Our target is SixA, a bacterial phosphohistidine phosphatase, and our binder is a helical miniprotein of 63 residues.

The target sequence: MQHGLAVDKAEDPERPLSEVGIHQTKKIANILLKSKIPISAIFHSGKLRAAQTADIVARTKNLDAATMIEGLSPNDEVTLLSQNLDTCHALYVGHLPHLEKLASYLLSGKVDVSVVKFQNSGVLCLEKEVDQYLIRWLLIQELTVYK

The starting binder: SNEEEDRELFQIYLLMRMHRKWELRKAKAKGGSPEIRAEIARLEREIRVAEEKLAELRARAAQ

Modelled complex:
Amino acid sequence: MQHGLAVDKAEDPERPLSEVGIHQTKKIANILLKSKIPISAIFHSGKLRAAQTADIVARTKNLDAATMIEGLSPNDEVTLLSQNLDTCHALYVGHLPHLEKLASYLLSGKVDVSVVKFQNSGVLCLEKEVDQYLIRWLLIQELTVYK
Amino acid sequence: SNEEEDRELFQIYLLMRMHRKWELRKAKAKGGSPEIRAEIARLEREIRVAEEKLAELRARAAQ
């Protein structure tokens, strides 16, 4: 999951979620709840915007508090996390470019291939079948439905 | 608005159907134990409910 829309660094150096980011993340979390998508653990990078995003999902799903882990920062090496993906039904709240590189690495073995584009509060579901990852679904916030 | 609510409901039932279809394929690959047959039947019912809800939402959008 990419963190929700955060305020600009010039507005607040801590970059908390914006009012729009909170609203969009709550909508995504409600879809995950009502679709009955199994989530048993939530992890985040420790950056405020990722922690707030993870907390919204944890509270909505009535789960234990999200856990800070290493390997989810914006510029982390994908191998820090990819070698430790053994938790069933885990949600990882992270950042770009890392999440796009991680998805490319898990799906193709290459970090420099663009295969998935994230949006703020967007959720990509991957499943490991035998010895490879496959895309189950991608959930993104629809911002303008009446075009 | 009601239109925003309907779009959210559409995403809910679409995601529910997609996720259940994946689980159904896995369950069918496991074999024919009574427990697996019960799981298949449950998944098939849940998929049918989601499909009915999606059809209702499409009909409302077409008016």

The site on SixA takes in a helix running through Ile31 and Ser35, a loop from Lys36 to Pro38, and strands carrying Glu127, Glu129, Arg136 and Trp137. The binder lays its first helix across this surface. All the structures and outcomes we discuss are computed, and none comes from an experiment.

Each candidate is compared with the working design, the best so far. Edited residues always belong to the binder, and the residues they touch belong to SixA.

## Candidate 1

We begin with Arg7 to Glu, Gln11 to Glu and Arg20 to Thr. Arg7 rests on Val145, Gln11 touches Ile31 and hydrogen-bonds to the Ile140 backbone, and Arg20 bonds to the Ser35 backbone.

The modelled interface deteriorates sharply, leaving no reliable pose. Glutamate cannot normally donate a hydrogen bond and threonine has little reach, so both backbone links may suffer.

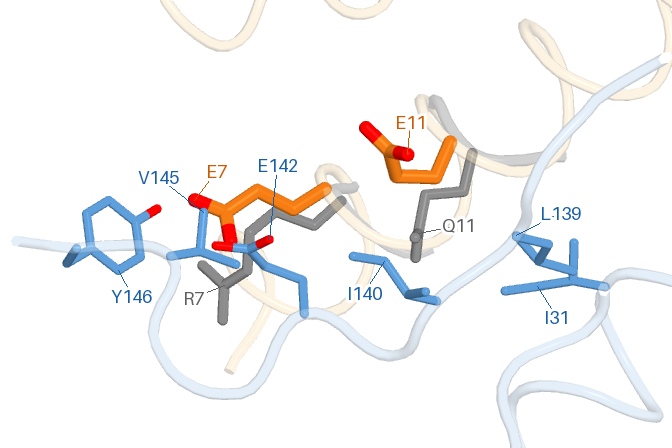
Gln11 to Glu and Arg7 to Glu, overlaid on the earlier pose near Ile31, Ile140 and Val145, with old side chains gray, new ones orange and target residues blue. Only one of the repeated predictions is pictured each time, with dashes for its possible hydrogen bonds; the discussion ignores those that don't recur across predictions.

## Candidate 2

Here Gln11 to Glu comes with Ile12 to Gln and Leu15 to Arg. Gln11 and Ile12 both touch Ile31, Ile12 also meets Lys34 and Ser35, and Leu15 nestles against Ser35, Ile37 and Trp137.

This is predicted to weaken binding severely, and the binder cannot be placed with confidence. Polar and charged groups are probably costly to bury on this largely hydrophobic patch.

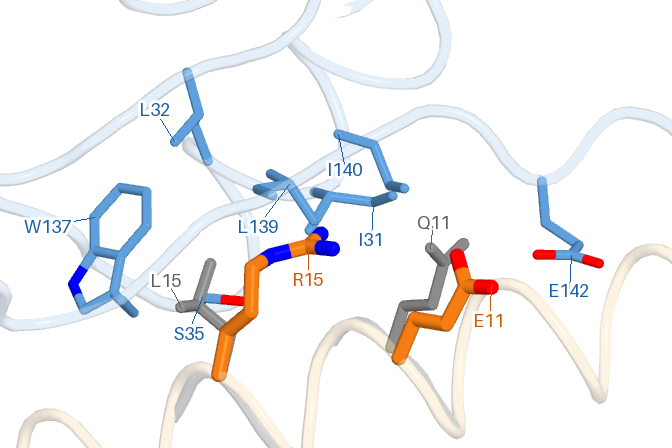
Leu15 to Arg and Gln11 to Glu, overlaid on the earlier pose near Ile31, Ser35 and Trp137.

## Candidate 3

Now take Glu3 to Asp, Glu23 to Lys and Lys26 to Ile. Glu3 has no lasting contact. Glu23 forms a salt bridge with Arg136, and Lys26 forms one with Glu127, though each also lies near a like charge.

The set is expected to hurt. Lys23 finds no steady partner and Ile26 only grazes Glu127. A new bridge from the binder's Arg25 to Glu129 apparently cannot make up for the lost pairings.

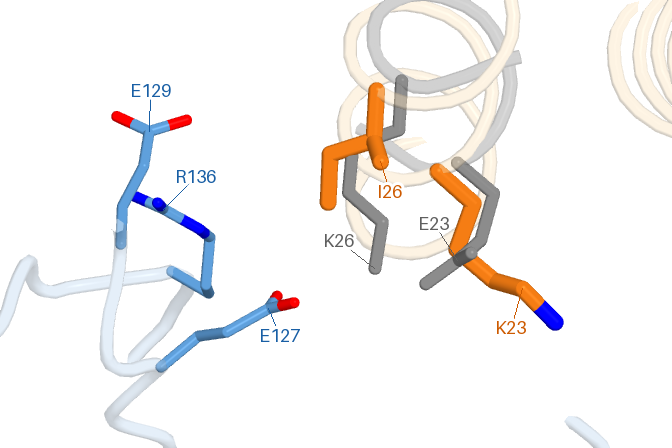
Lys26 to Ile and Glu23 to Lys beside Glu127, Glu129 and Arg136.

## Candidate 4

Next come Glu3 to Lys, Glu8 to Ser and Leu15 to His. Glu3 is free, Glu8 hydrogen-bonds to Asn30, and Leu15 sits against Ile37 and Trp137.

The combination is predicted to be very harmful, with no dependable pose. A polar ring may suit leucine's niche poorly, although the shorter side chain at 8 could also be responsible.

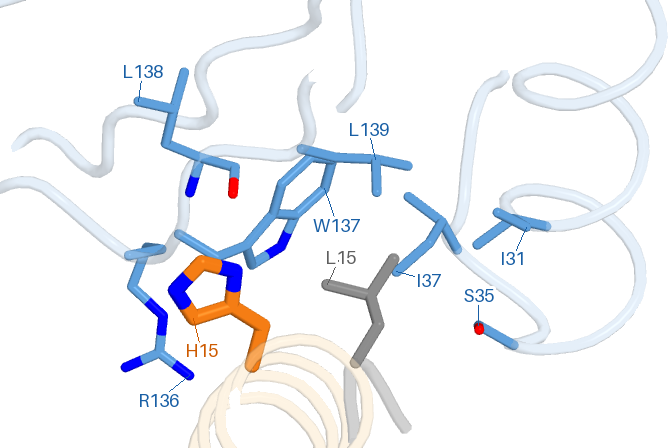
Leu15 to His among Ile31, Ser35, Ile37 and Trp137.

## Candidate 5

This time there is a single edit, Leu15 to Tyr, at the residue touching Ser35, Ile37 and Trp137.

Predicted binding weakens drastically, and no convincing pose remains. Here we can blame one position. The likely reason is shape: a long, rigid ring cannot settle where a compact branched chain does.

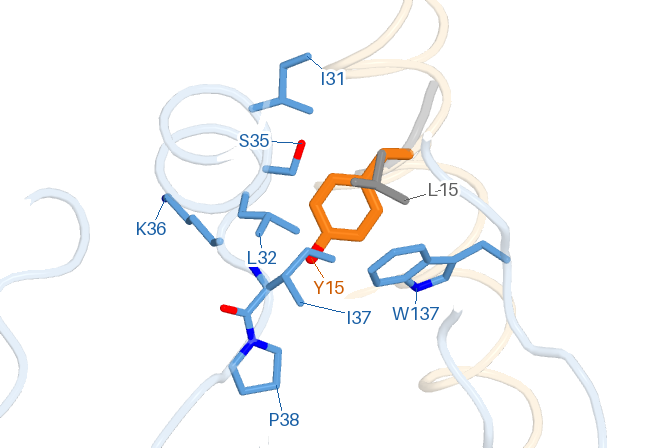
Leu15 to Tyr, overlaid on the earlier pose near Ser35, Ile37 and Trp137.

## Candidate 6

Consider Glu8 to Gly, Glu23 to Phe and Lys26 to Glu. The original residues pair with Asn30, Arg136 and Glu127, respectively.

These edits are expected to hurt badly, and the binder's placement becomes uncertain. Glycine tends to loosen a helix, phenylalanine cannot form a salt bridge, and Glu26 would face another acid. Any of these could contribute.

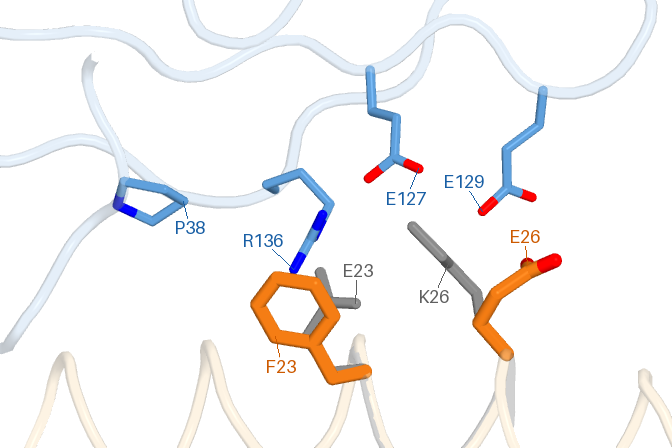
Glu23 to Phe and Lys26 to Glu, overlaid on the earlier pose near Glu127 and Arg136.

## Candidate 7

We turn to Arg7 to Glu, Glu8 to Asp and His19 to Tyr. Arg7 touches Val145 and Glu8 bonds to Asn30. His19 lies against Ile37 and Pro38 while hydrogen-bonding to Arg136 and Trp137.

The modelled interface deteriorates. Glu7 still touches Val145, and Asp8 trades Asn30 for a salt bridge with Lys27. Tyr19 keeps the packing but drops the hydrogen bonds, a plausible cause, though the binder's Gln11 and Ile12 lose bonds too.

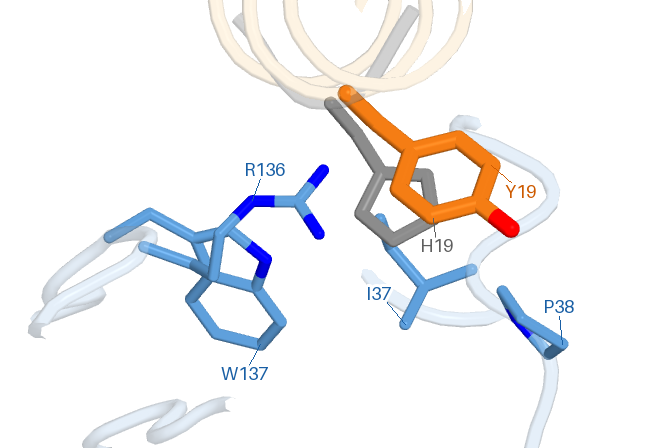
His19 to Tyr beside Ile37, Pro38, Arg136 and Trp137.

## Candidate 8

Glu52 to Ala changes a residue on the second helix that makes no regular contact with SixA.

The edit is predicted to be harmless, with about the same result as before, and we do not keep it. Ala52 also stays clear of the target, which probably explains the indifference.

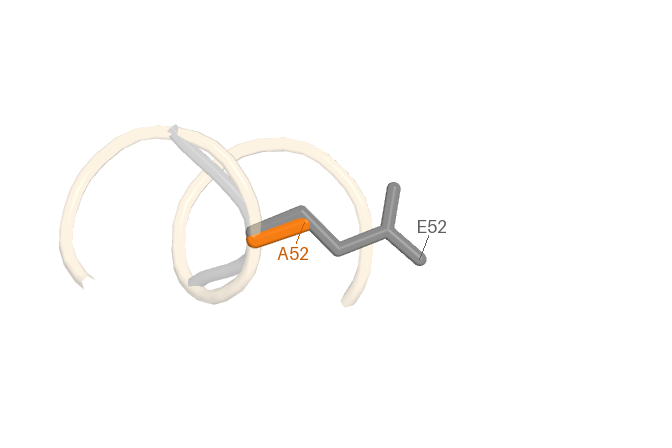
Glu52 to Ala, with no target residue near enough to draw.

## Candidate 9

The edits here are Leu15 to Gly, Met18 to Leu and Lys26 to Leu. Leu15 and Met18 both lean on Trp137, while Lys26 pairs with Glu127.

The modelled interface deteriorates greatly, and no trustworthy pose emerges. Presumably glycine leaves a hollow beside Trp137 and Leu26 gives up the charge pairing, but we cannot separate the effects.

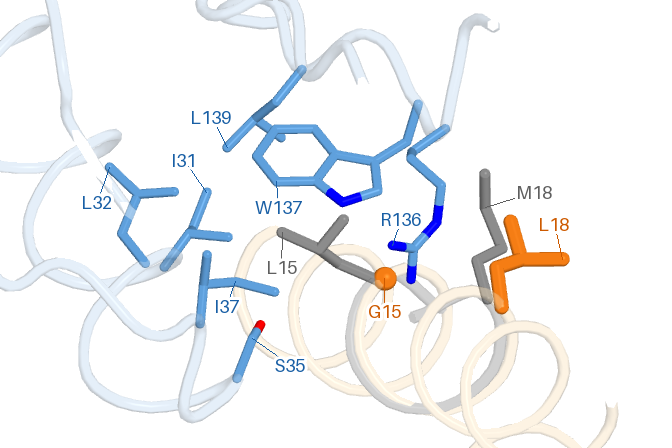
Leu15 to Gly and Met18 to Leu, overlaid on the earlier pose near Ile37 and Trp137.

## Candidate 10

Now we have Ile12 to Phe, Arg20 to Gln and Trp22 to Asn. Ile12 meets Ile31 and Lys34, Arg20 bonds to the Ser35 backbone, and Trp22 covers Leu134 and Arg136 while bonding to Glu127.

A large loss of binding is predicted, without a settled pose. Phenylalanine may crowd the target's helix, and asparagine would cover much less of the strands.

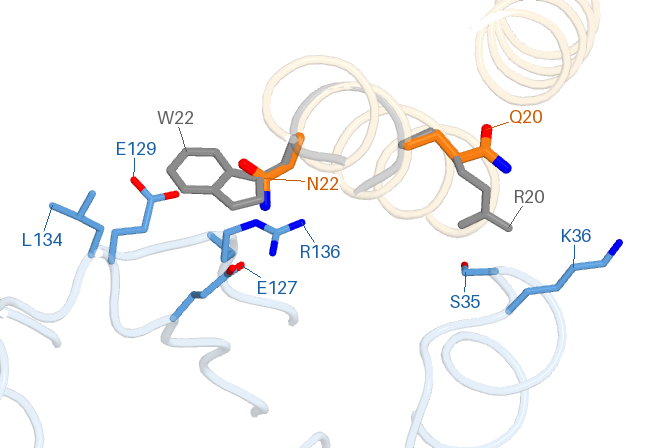
Trp22 to Asn and Arg20 to Gln, overlaid on the earlier pose near Ser35, Glu127, Leu134 and Arg136.

## Candidate 11

His19 to Gln stands alone. The histidine touches Ile37 and Pro38 and hydrogen-bonds to Arg136 and Trp137.

This edit is expected to help, and it gives us a new working design. Gln19 keeps that packing and bonds to both partners, though a backbone bond to Arg136 goes. The binder's Glu23 also no longer lies close to Glu127. Less repulsion might contribute, but the contacts do not clearly explain the gain.

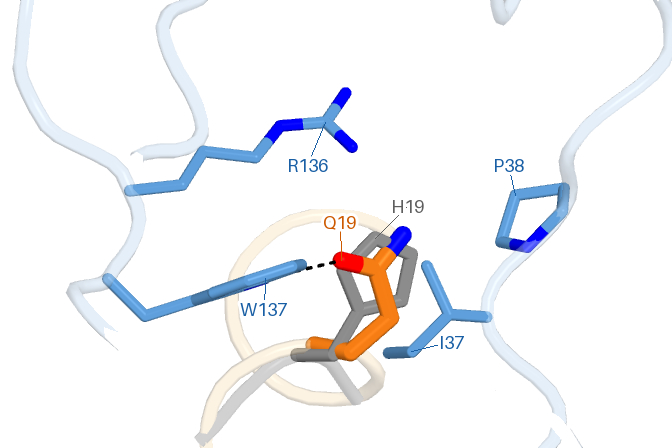
His19 to Gln beside Ile37, Pro38, Arg136 and Trp137.

## Candidate 12

Gln11 to Lys alters a residue that, in our working design, rests on Ile31.

It is predicted to be very harmful, and the pose can no longer be trusted. The candidates with glutamate here also fared badly, so charge of either sign may be unwelcome beside Ile31, although only lysine is tested alone.

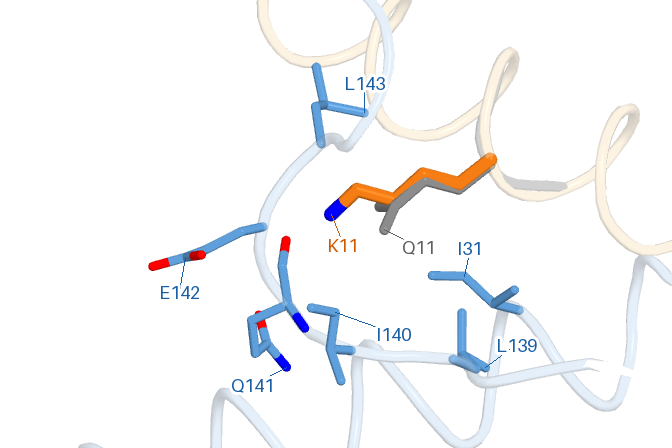
Gln11 to Lys, overlaid on the earlier pose near Ile31, Leu139 and Ile140.

## Candidate 13

Next are Asn2 to Ser, Gln19 to His and Glu23 to Asp. Asn2 has no steady partner, Gln19 bonds to Arg136 and Trp137, and Glu23 now only brushes Pro38.

The modelled interface improves, and we carry all three edits forward. Ser2 remains free. His19 packs against Arg136 and regains its backbone bond there, while Asp23 forms a salt bridge with Arg136 despite lying near Glu127. The shorter acid may work well with histidine, which would show how the value of one residue depends on its neighbours.

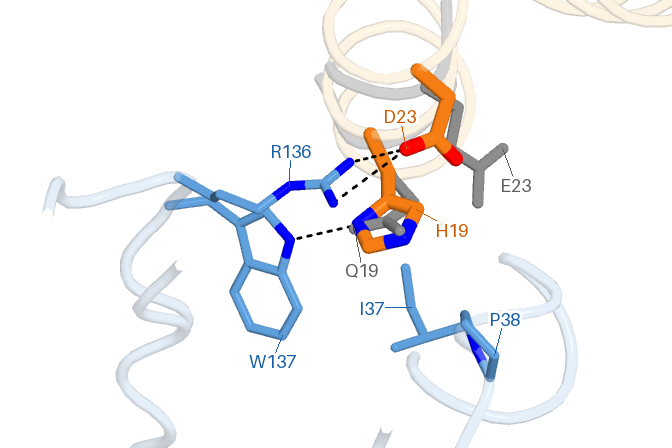
Gln19 to His and Glu23 to Asp near Ile37, Pro38, Arg136 and Trp137.

## Candidate 14

Take Met16 to Phe, Arg20 to Tyr and Trp22 to Tyr. Met16 touches Ser35 and Arg20 bonds to its backbone. Trp22 spreads over Glu127 and Leu134 through Arg136, bonding to Glu127 and Glu129.

Together they are predicted to strengthen binding, so this becomes the working design. Phe16 reaches both Ser35 and Lys36, and Tyr20 lies along Lys36 and bonds to its backbone. Tyr22 covers less ground but retains Glu127, Arg136 and the bond to Glu129. Rings against lysine's hydrocarbon stem may explain the gain, though no edit is tested alone.

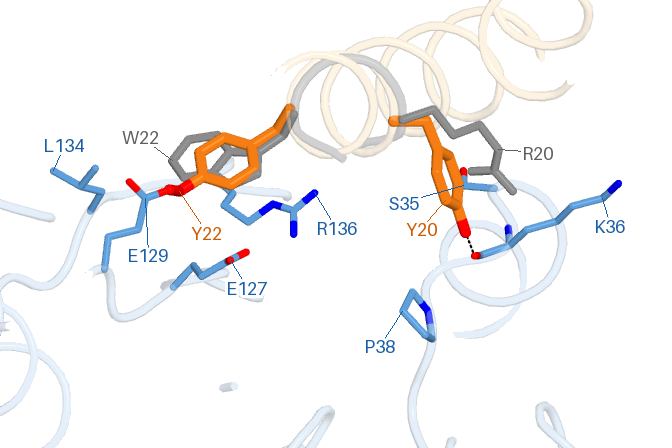
Trp22 to Tyr and Arg20 to Tyr near Lys36, Glu127, Glu129 and Arg136.

## Candidate 15

Leu15 to Met revisits the residue seated against Ser35, Ile37 and Trp137.

The swap is expected to hurt. Met15 keeps Trp137 but exchanges Ser35 and Ile37 for Ile31 and Leu139. Being hydrophobic seems insufficient here, and leucine's branched shape probably matters too.

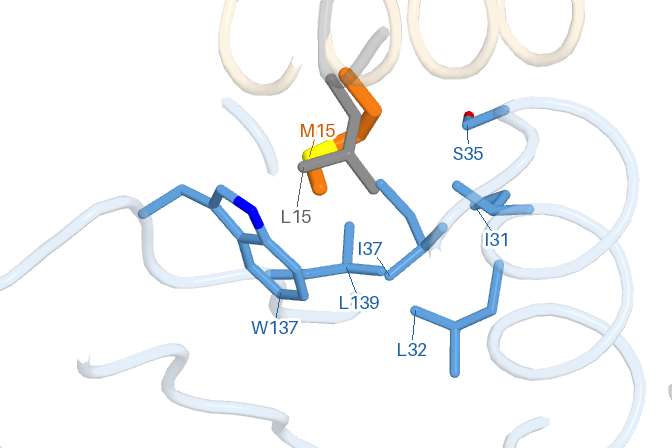
Leu15 to Met among Ile31, Ile37, Trp137 and Leu139.

## Candidate 16

Here the edits are Phe16 to Met, His19 to Trp and Tyr22 to Trp. Phe16 covers Ser35 and Lys36, His19 bonds to Arg136 and Trp137, and Tyr22 bonds to Glu129.

The modelled interface deteriorates markedly. Trp19 packs broadly but loses the bond to Trp137, Trp22 bonds to Glu127 instead of Glu129, and both Met16 and the unedited Tyr20 let go of Lys36. Since Met16 and Trp22 served in earlier working designs, the bulky Trp19 is a reasonable suspect.

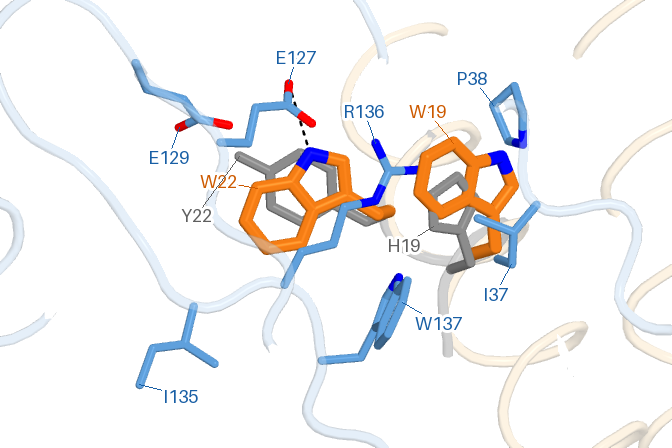
His19 to Trp and Tyr22 to Trp near Pro38, Glu127, Arg136 and Trp137.

## Candidate 17

Now come Glu8 to Asn, Gln11 to Glu and Leu15 to Val. Glu8 bonds to Asn30, Gln11 touches Ile31, and Leu15 meets Ser35, Ile37 and Trp137.

They are predicted to weaken binding greatly, with no credible pose. Charge at 11 is again suspect, and valine is both shorter than leucine and less comfortable in a helix.

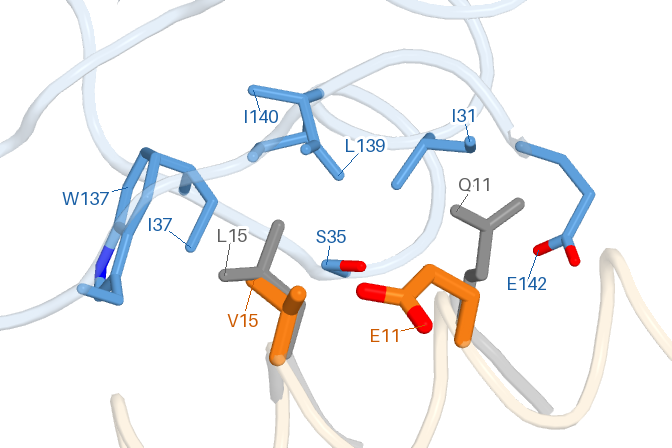
Leu15 to Val and Gln11 to Glu, overlaid on the earlier pose near Ile31, Ile37 and Trp137.

## Candidate 18

This candidate combines Leu15 to Val, Phe16 to Ser and Met18 to Ile. Leu15 and Met18 share Trp137, and Phe16 lies over Ser35 and Lys36.

The combination is expected to hurt a great deal. Val15 and Ile18 keep their predecessors' partners, but Ser16 and Tyr20 do not pack against Lys36, which forms a salt bridge with the binder's Glu46. Smaller side chains may touch the same residues while filling the space less well.

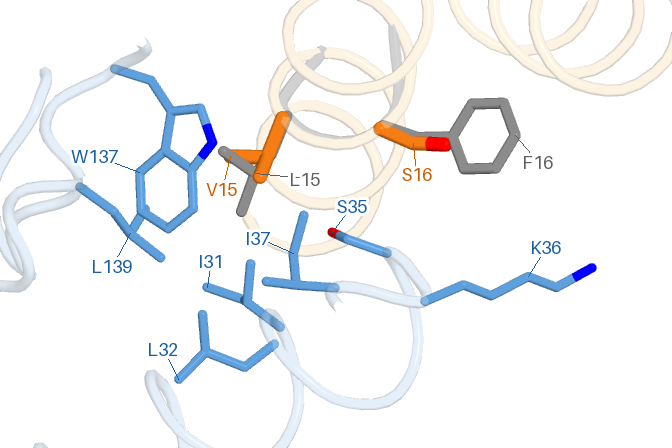
Leu15 to Val and Phe16 to Ser near Ser35, Lys36, Ile37 and Trp137.

## What SixA asks of a binder

The best design overall is candidate 14: SSEEEDRELFQIYLLFRMHYKYDLRKAKAKGGSPEIRAEIARLEREIRVAEEKLAELRARAAQ

It differs from the start by Asn2 to Ser, Met16 to Phe, Arg20 to Tyr, Trp22 to Tyr and Glu23 to Asp. Its predicted interface is confident and much better than the original.

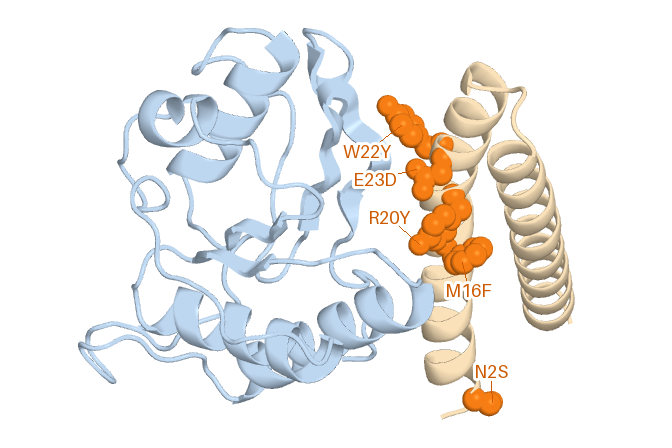
The whole final complex, with the target pale blue, the binder pale orange and side chains that differ from the start as orange spheres.

The predictions favor a hydrophobic centre on the first helix, with Leu15 against Ile37 and Trp137, flanked by Ile12 on Ile31 and Met18 on Trp137. Position 11 appears to need a neutral side chain such as glutamine. Position 19 suits histidine or glutamine, modest in size and able to hydrogen-bond with Arg136 and Trp137.

Around that centre, they favor aromatic rings at 16 and 20 over Lys36, and tyrosine at 22 reaching Glu129, with the evidence applying to these as a group. Glu8 to Asn30, Asp23 to Arg136 and Lys26 to Glu127 are the polar pairings that complete the interface.

What they argue against is replacing Leu15, putting a charge at 11, placing a large ring at 19, or giving up the salt bridges at 23 and 26 together.